# Side-chain changes in a nanobody against a Cystobacter FHA domain-containing protein

The target was an FHA domain-containing protein from Cystobacter.

Target sequence: MGFSVVFIRSEPGFGGDTPMPLGTKTQVPAGVTVFLGRSTDAQIHMPDGTVARLHALLAVMPDKLRLLVVDLGSTNGIHAGGEQRQVTLLASGEEFRIANRYWFRVVLD

Starting nanobody, numbered sequentially along the chain: QVQLVESGGGLVQAGGSLRLSCAASGSTFGIVLMGWYRQAPGKQRELVAAIAIRDTIIYADSVKGRFTLSRDNAKNTVYLQMNSLKPEDTAVYYCNVKQLEAYWGQGTQVTVSS

The predicted pose of the binder on its target:
């Protein structure tokens, strides 16, 4: 069991190219730590200069109902729930933005 | 609230070693990450090493094999053993602890002379 993390859109006004196709899904299984970043070692790979090499860490919480997203020192942080945060907990259907541009939705599998 | 006590910085010649420590106290339940960032003059702060949930240990590529992060869970303390130091490691090193909010140490200078 786990979450899917879905790339859903770029913010308007930042220009055209996206680091991955819209709708791209990445699995975050329970018990697995997933990285988001520009590094090829990141499971959510974003080859974009505005994204830190290791930008965020994602893990399913023990309750299996929430996804933890932790900022790893990115310049722009993570935006969720209308606020910039270093740590956030997201329920199914909730969204986060990284690099002030790229939105993801988390969906319980 | 979390309070952080850092120690261990200083001046060392290239090839030498230093050990940094950071003890967290206060309301430490729910810590999801403890580690070290560094900032050299004119550069952005960067992650050096951290221990996150599920004992996931993260190192910057530039320090892998030379630096070792360890944790004493009973003391909520992390240690950064820095071996084979290079002038490029010269920076202010900041302890970081993340719960719902992030907490930062005051910073400790590490200077590596050639």
């Amino acid at each position: 069991m786990g979450f899917s993390v879905v790339f859903i859109r770029s913010e308007p006004g930042f220009g055209g190219d996206t680091p991955m196709p819209l709708g791209t899904k990445t699995q975050v299984p329970a018990g697995v730590t997933v990285f988001l970043g520009r590094s090829t070692d990141a499971q959510i790979h974003m080859p974009d200069g505005t994204v830190a090499r290791l930008h965020a860490l994602l893990a399913v919480m023990p309750d299996k109902l929430r996804l933890l997203v932790v900022d790893l020192g990115s310049t722009n942080g993570i935006h969720a729930g209308g606020e910039q945060r270093q740590v956030t907990l997201l329920a199914s259907g909730e969204e986060f933005r990284i690099a002030n541009r790229y939105w993801f939705r988390v969906v319980l599998d | 609230q979390v309070q952080l006590v850092e120690s261990g910085g200083g001046l060392v010649q290239a090839g030498g070693s230093l050990r940094l420590s950071c003890a967290a106290s206060g309301s430490t339940f729910g810590i999801v990450l403890m580690g070290w960032y560094r900032q050299a003059p004119g550069k952005q702060r960067e992650l050096v090493a951290a221990i996150a949930i599920r004992d996931t240990i993260i190192y910057a590529d530039s320090v892998k094999g030379r630096f070792t992060l360890s944790r004493d869970n009973a003391k909520n303390t992390v240690y950064l053993q820095m071996n084979s130091l290079k002038p490029e490691d010269t920076a202010v090193y900041y302890c970081n602890v993340k719960q719902l909010e992030a907490y930062w140490g005051q910073g400790t200078q590490v200077t590596v002379s050639s």

All structures and binding outcomes reported here came from computation, not from experiment.

## Trial 1: Glu101Gln

With Glu101Gln in place, the target was predicted to be engaged better than by the starting design. This CDR3 position made no persistent contact with the target before or after. The change removed a negative charge, but the contacts did not explain the gain. The variant became the running best.

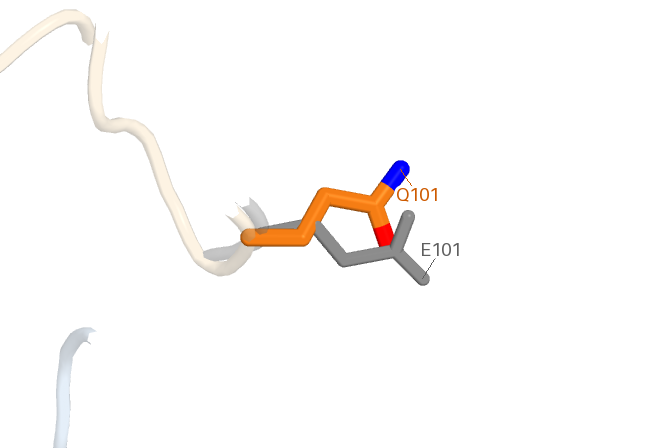
Glu101Gln, with the old side chain in gray and the new in orange; target residues, blue in these close-ups, are too distant to appear. In every panel, a dashed line is a polar contact in that particular model; a bond that most other predictions lack is treated as absent in the text.

## Trial 2: Arg54Asn

Predicted affinity following Arg54Asn fell sharply relative to the running best. In CDR2, the arginine had rested against target Gly31, whereas the shorter asparagine hydrogen-bonded to target Thr33. Binder Ile53 lost its contact with target Leu68, and binder Asp61 came near the like-charged target Asp41. These shifts may have outweighed the new bond, and the change was dropped.

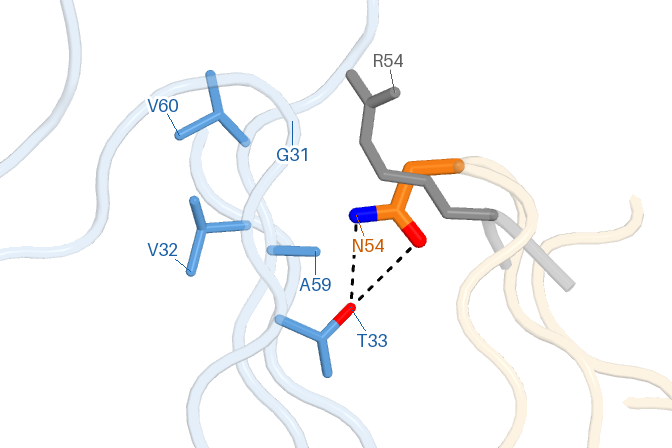
Arg54Asn beside target Gly31, Val32 and Thr33.

## Trial 3: Gln99Arg

Gln99Arg weakened predicted binding. Both side chains only grazed target Val87 from CDR3, so the added positive charge found no partner. The contacts gave no clear reason for the loss, and Gln99 was retained.

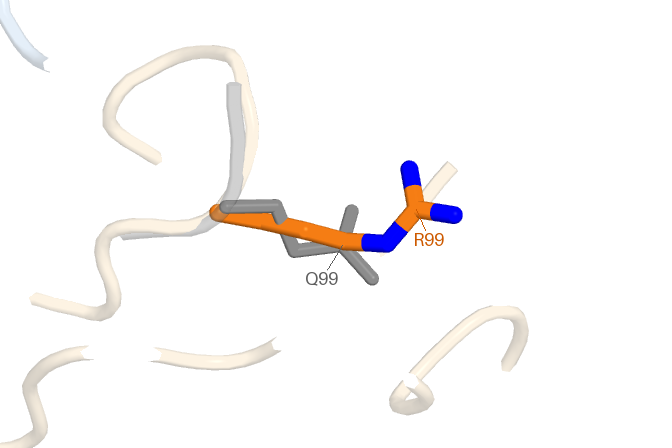
Gln99Arg, with no target residue near enough to draw.

## Trial 4: Leu33Phe and Gln99Arg

Swapped into the running best, Leu33Phe and Gln99Arg left predicted binding about the same. In CDR1, leucine had just brushed target Val70 and Leu72, while the larger phenylalanine settled against Leu72. Arg99 remained marginal, and binder Lys98 lost its hydrogen bond to the backbone of target Asp71. Since Gln99Arg alone had been unfavorable, the ring's hydrophobic contact probably offset that cost. The pair was not kept.

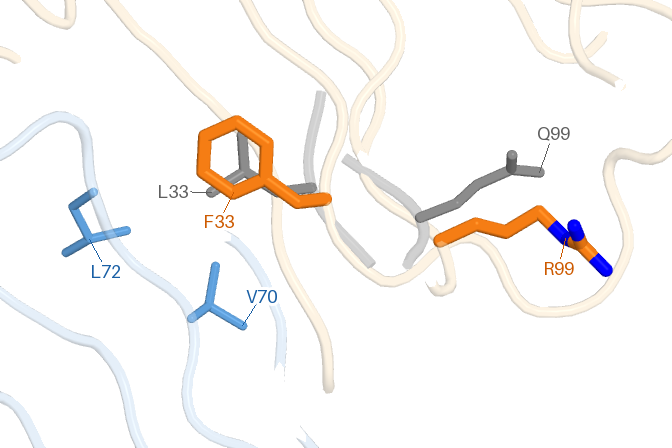
Leu33Phe and Gln99Arg, with target Val70 and Leu72.

## Trial 5: Ala52Val

For the Ala52Val variant, binding was expected to be far weaker than the running best's. The CDR2 alanine had scarcely reached target Leu57, and valine made fuller contact with it. Such a hydrophobic pairing would ordinarily help, so the contacts left the loss unexplained. The running best stood.

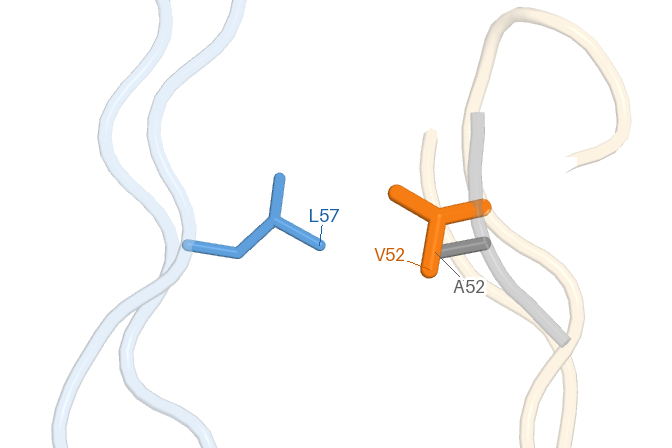
Ala52Val next to target Leu57.

## Trial 6: Leu100Phe and Ala102Glu

With Leu100Phe and Ala102Glu in place, modelled engagement of the target was much poorer than for the running best. In CDR3, Leu100 had lightly touched target Val87, and Ala102 had lain against target Gln86. The variant could not be placed reliably on the target. Added bulk or charge may have been responsible, but the two changes could not be separated, and both were discarded.

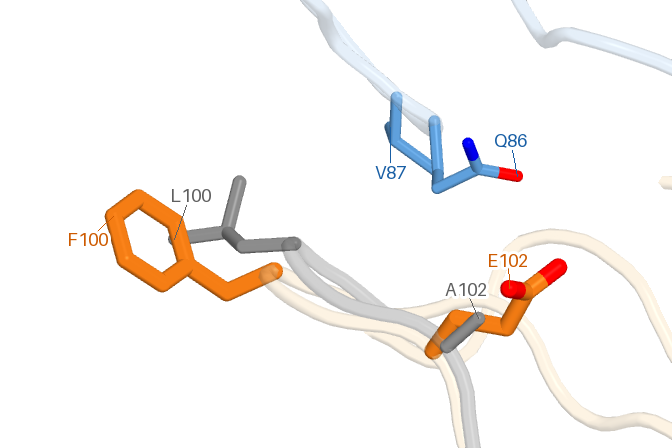
Leu100Phe and Ala102Glu near target Gln86 and Val87.

## Trial 7: Arg54Gly

Predicted affinity decreased following Arg54Gly. Glycine gave up the contact with target Gly31 and formed no lasting replacement. Binder Ile53 moved from target Leu68 to Met61, binder Ile58 left target Leu72, and binder Asp61 approached target Asp41. Removing the side chain appeared to unsettle CDR2 more widely, and the change was not adopted.

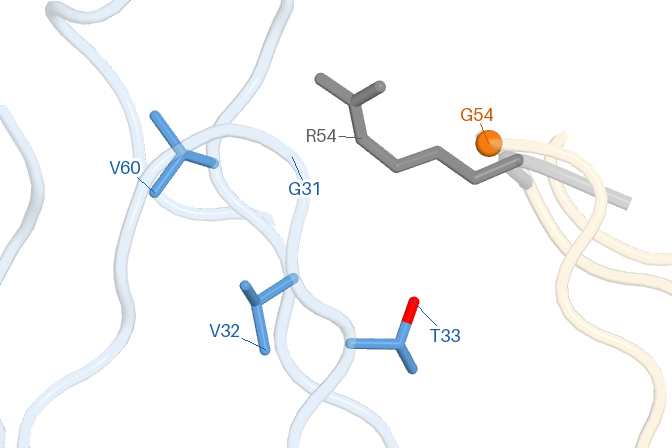
Arg54Gly with target Gly31, Val32, Thr33 and Val60.

## Trial 8: Ile58Tyr

Ile58Tyr greatly weakened predicted binding. The CDR2 isoleucine had nestled against target Phe35 and Leu72, and with tyrosine no dependable binding arrangement emerged. A large ring bearing a hydroxyl may have fitted this hydrophobic patch poorly. Ile58 stayed.

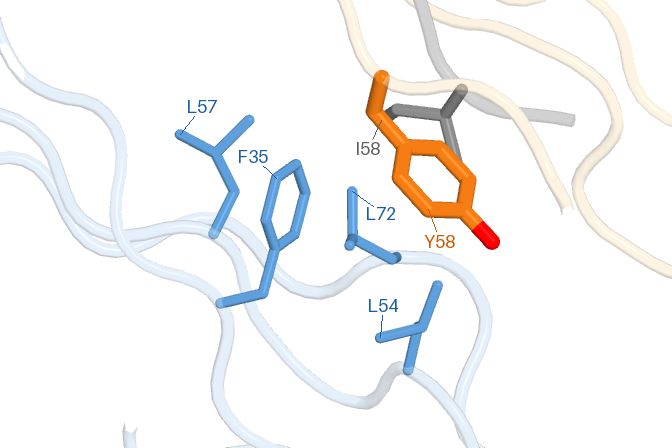
Ile58Tyr among target Phe35, Leu54, Leu57 and Leu72.

## Trial 9: Arg54Ser and Leu100Val

Introduced into the running best, Arg54Ser and Leu100Val severely impaired predicted binding. Both shortened side chains that had met the target, Arg54 at Gly31 and Leu100, marginally, at Val87. The modelled complex was too uncertain to show new contacts or implicate either change. Neither was carried forward.

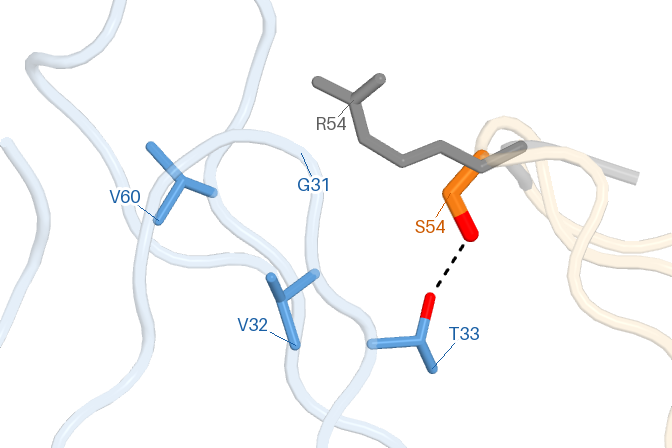
Arg54Ser beside target Gly31, Val32, Thr33 and Val60.

## Trial 10: Val32Asp

The Val32Asp variant was expected to bind far more weakly than the running best. Binder Val32, in CDR1, had sat against target Leu68 and Val87, and the variant had no well-defined position on the target. Burying a carboxylate among these nonpolar side chains was probably costly. The change was rejected.

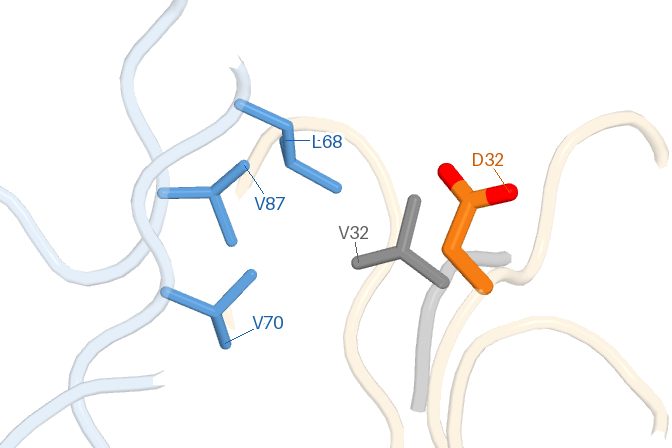
Val32Asp laid onto the earlier design's pose, with target Leu68, Val70 and Val87.

## Trial 11: Val32Leu

With Val32Leu in place, the target was predicted to be engaged less well than by the running best. Leucine kept the contact with target Leu68 but lost Val87. Binder Ile53 also left Leu68, and the hydrogen bonds from binder Thr56 to target Thr33 and from binder Lys98 to the target Asp71 backbone disappeared. The site seemed to need valine's compact shape as well as its hydrophobicity, and valine remained.

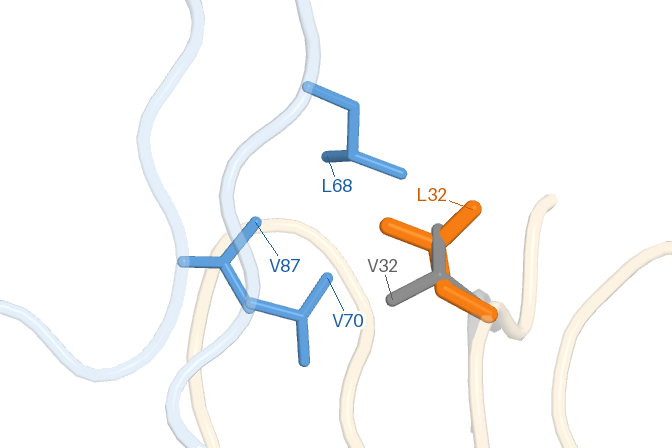
Val32Leu facing target Leu68, Val70 and Val87.

## Trial 12: Ile58Leu

Computed affinity following Ile58Leu dropped steeply from that of the running best. Leucine met target Phe35 and Leu72 just as isoleucine had, so the contacts did not account for the result. Together with the tyrosine result, this suggested a preference for isoleucine's particular branching. The change was not kept.

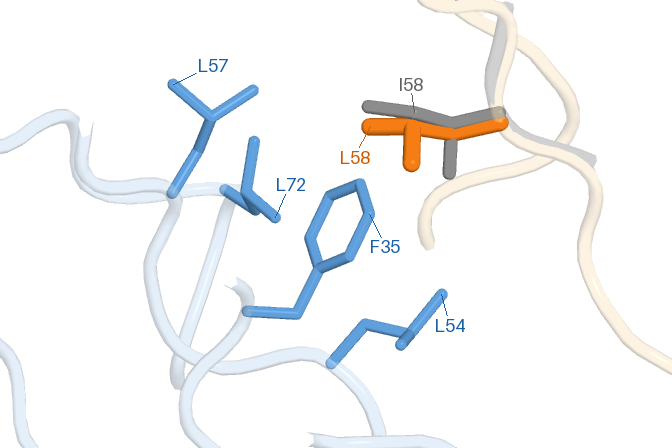
Ile58Leu among target Phe35, Leu54, Leu57 and Leu72.

## Trial 13: Leu33Phe and Arg54Asn

Leu33Phe with Arg54Asn improved predicted binding. Phe33 again turned a glancing contact into firm packing against target Leu72, while Asn54 both preserved the contact with target Gly31 and hydrogen-bonded to target Thr33. Binder Val32 lost target Val87, and binder Lys98 lost its bond to the target Asp71 backbone. Arg54Asn alone had been strongly unfavorable, so Phe33 apparently provided a setting in which asparagine could be accommodated. Both changes entered the running best.

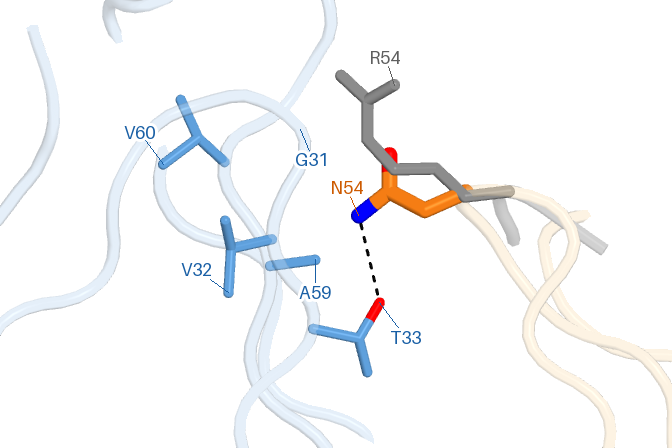
Arg54Asn in the paired variant, with target Gly31, Val32 and Thr33.

## Trial 14: Val32Phe and Asn54Ser

Swapped into the running best, Val32Phe and Asn54Ser greatly impaired predicted binding. Phe32 reached target Val70 and Val87 in addition to Leu68, but Ser54 only skimmed target Gly31 and Thr33, without the hydrogen bond. Binder Ile53 lost target Ala59, and binder Lys98 no longer bonded to target Gln86. Crowding by the ring, the shorter serine, or both could have caused the decline. The pair was dropped.

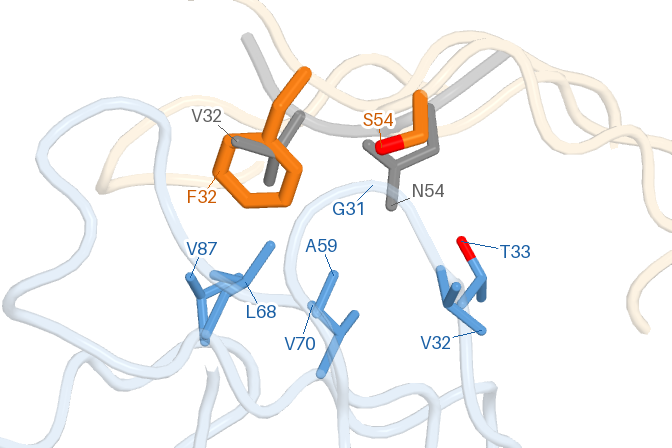
Val32Phe and Asn54Ser, with target Gly31, Thr33, Leu68, Val70 and Val87.

## Trial 15: Lys98Arg

For the Lys98Arg variant, expected binding was much weaker than the running best's. The CDR3 lysine had lain along target Val70 and Val87 and hydrogen-bonded to target Gln86. Arginine preserved the charge, yet no trustworthy complex was obtained, perhaps because its broad guanidinium group did not fit where the slender lysine had. Lys98 was retained.

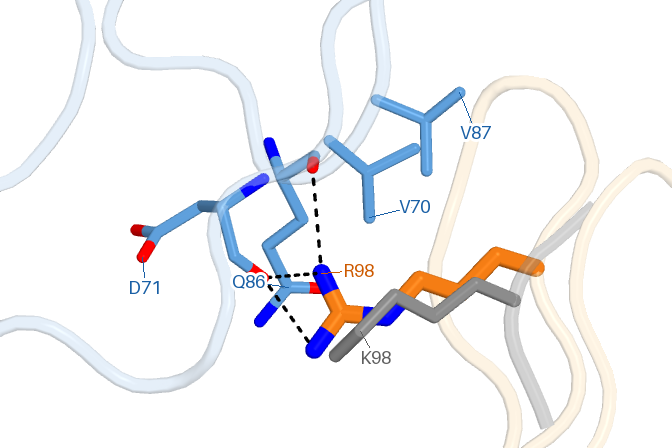
Lys98Arg with target Val70, Asp71, Gln86 and Val87.

## Trial 16: Ala52Val

With Ala52Val in place, the target was predicted to be engaged better than by the running best, which now carried Phe33 and Asn54. Valine again closed the gap to target Leu57, but this time neighboring contacts rearranged. Binder Ile53 left target Ala59 and Leu68 and gained Pro62. Binder Asn54 left target Gly31 and hydrogen-bonded to the backbone of target Val32, while the binder's own Val32 regained target Val87.

The contrast with trial 5 suggested that the extra bulk helped only when the surrounding loops could adjust to it. This variant became the running best.

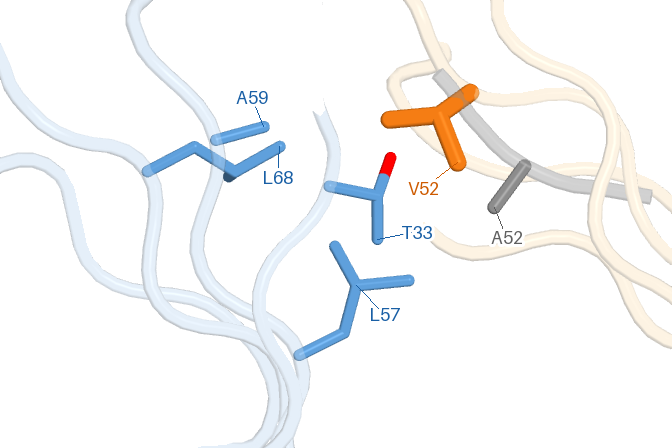
Ala52Val with target Thr33, Leu57, Ala59 and Leu68.

## Trial 17: Ala102Ser

Predicted affinity was roughly maintained following Ala102Ser. Both residues made only slight contact with target Gln86, and the hydroxyl added no hydrogen bond to the target. Binder Val32 gained target Met61, while binder Ile58 lost target Leu57. This peripheral position seemed to tolerate either small residue, and the running best kept alanine.

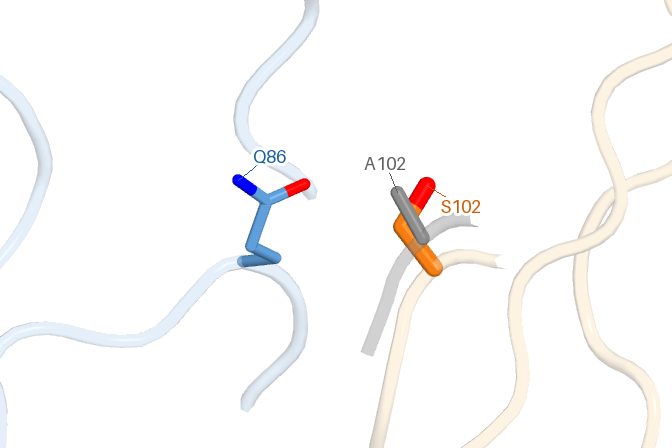
Ala102Ser next to target Gln86.

## Trial 18: Val52Gly and Asn54Thr

Val52Gly with Asn54Thr markedly weakened predicted binding. Glycine abandoned target Leu57, and Thr54 exchanged the bond to the target Val32 backbone for contact with target Gly31 and a hydrogen bond to target Thr33. Binder Ile53 swung from target Pro62 back to Ala59 and Leu68. Binder Thr56 lost target Val32, and binder Ile58 traded target Thr33 for Leu72. CDR2 thus appeared to revert toward its earlier arrangement, although neither change could be singled out. Both were discarded.

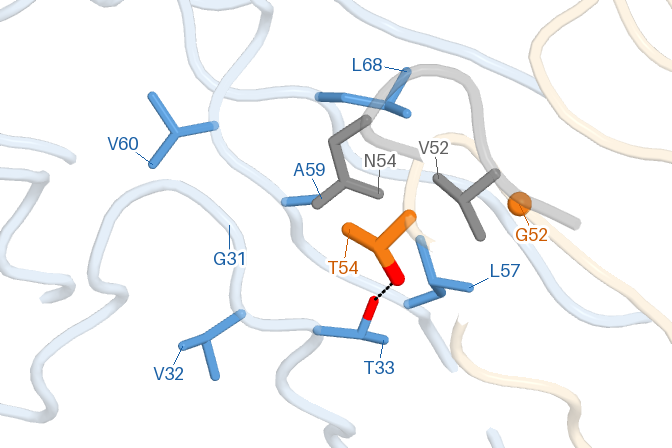
Val52Gly and Asn54Thr, with target Gly31, Val32, Thr33 and Leu57.

## Trial 19: Asn54Trp and Gln99Val

Placed in the running best, Asn54Trp and Gln99Val strongly impaired predicted binding. Tryptophan lost the bond to the target Val32 backbone and found no stable contact, while Val99, like glutamine, merely brushed target Val87. Binder Leu100 gained target Leu89, but binder Thr56 lost target Val32, and binder Ile58 lost target Thr33 and Leu57. The losses clustered in CDR2, hinting that the bulky ring displaced the loop, though the changes were not tested separately. Neither was kept.

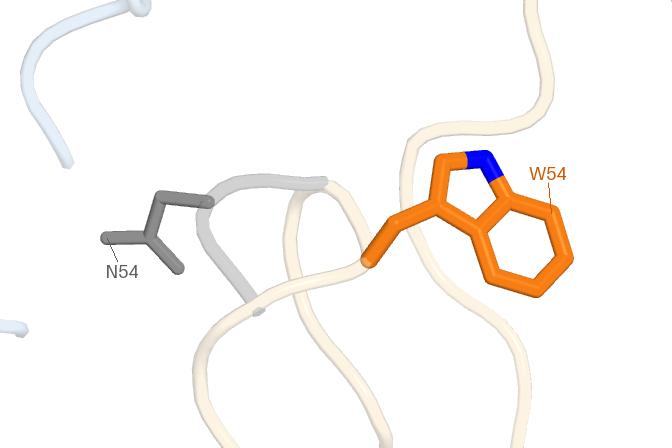
Asn54Trp, with the old binder laid onto the new pose and no target residue near enough to draw.

## The final design

The best design overall came from trial 16 and carried Leu33Phe, Ala52Val, Arg54Asn and Glu101Gln. It was predicted to bind far better than the starting nanobody, with a confidently modelled interface.

Final sequence: QVQLVESGGGLVQAGGSLRLSCAASGSTFGIVFMGWYRQAPGKQRELVAAIVINDTIIYADSVKGRFTLSRDNAKNTVYLQMNSLKPEDTAVYYCNVKQLQAYWGQGTQVTVSS

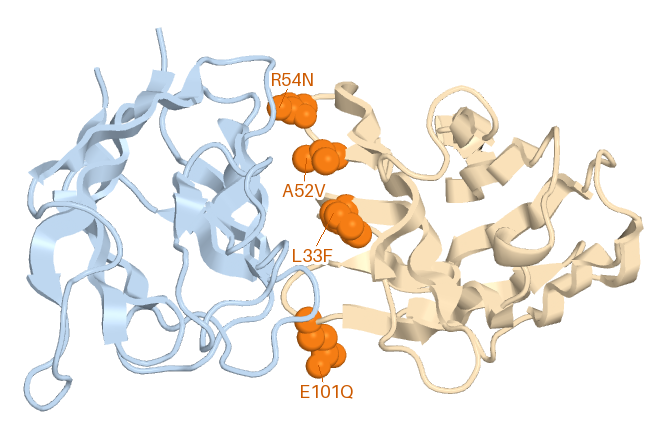
The final complex, with the target in pale blue, the binder in pale orange and side chains that differ from the start as orange spheres.

## What the predictions favored

The predictions favored closely fitted nonpolar contacts with the target's strands and adjoining loops. On one side, binder Val32 met target Leu68 and Val87, and binder Lys98 lay along target Val70 and Val87. Binder Phe33 supplied an aromatic ring against target Leu72, whose backbone also hydrogen-bonded to framework Tyr37.

In CDR2, the preferred residues were compact, branched hydrophobes: Val52 against target Leu57, and Ile58 against target Thr33, Phe35 and Leu57. Binder Ile53 and Thr56, neither of them varied, covered target Met61 and Pro62, and target Val32, respectively. The modest polar side chain of binder Asn54 complemented them by bonding to the target Val32 backbone. These choices were interdependent: Asn54 was favored only alongside Phe33, and Val52 only once both were present.

Away from the main contacts, glutamine was preferred to glutamate at binder position 101 and to arginine at 99. Binder Asp61 remained near target Asp41, a possible repulsion that no trial addressed directly.

The predictions argued against charge or extra bulk at binder position 32, against glycine at 54, against a tyrosine ring at 58, and against even the conservative changes Ile58Leu and Lys98Arg.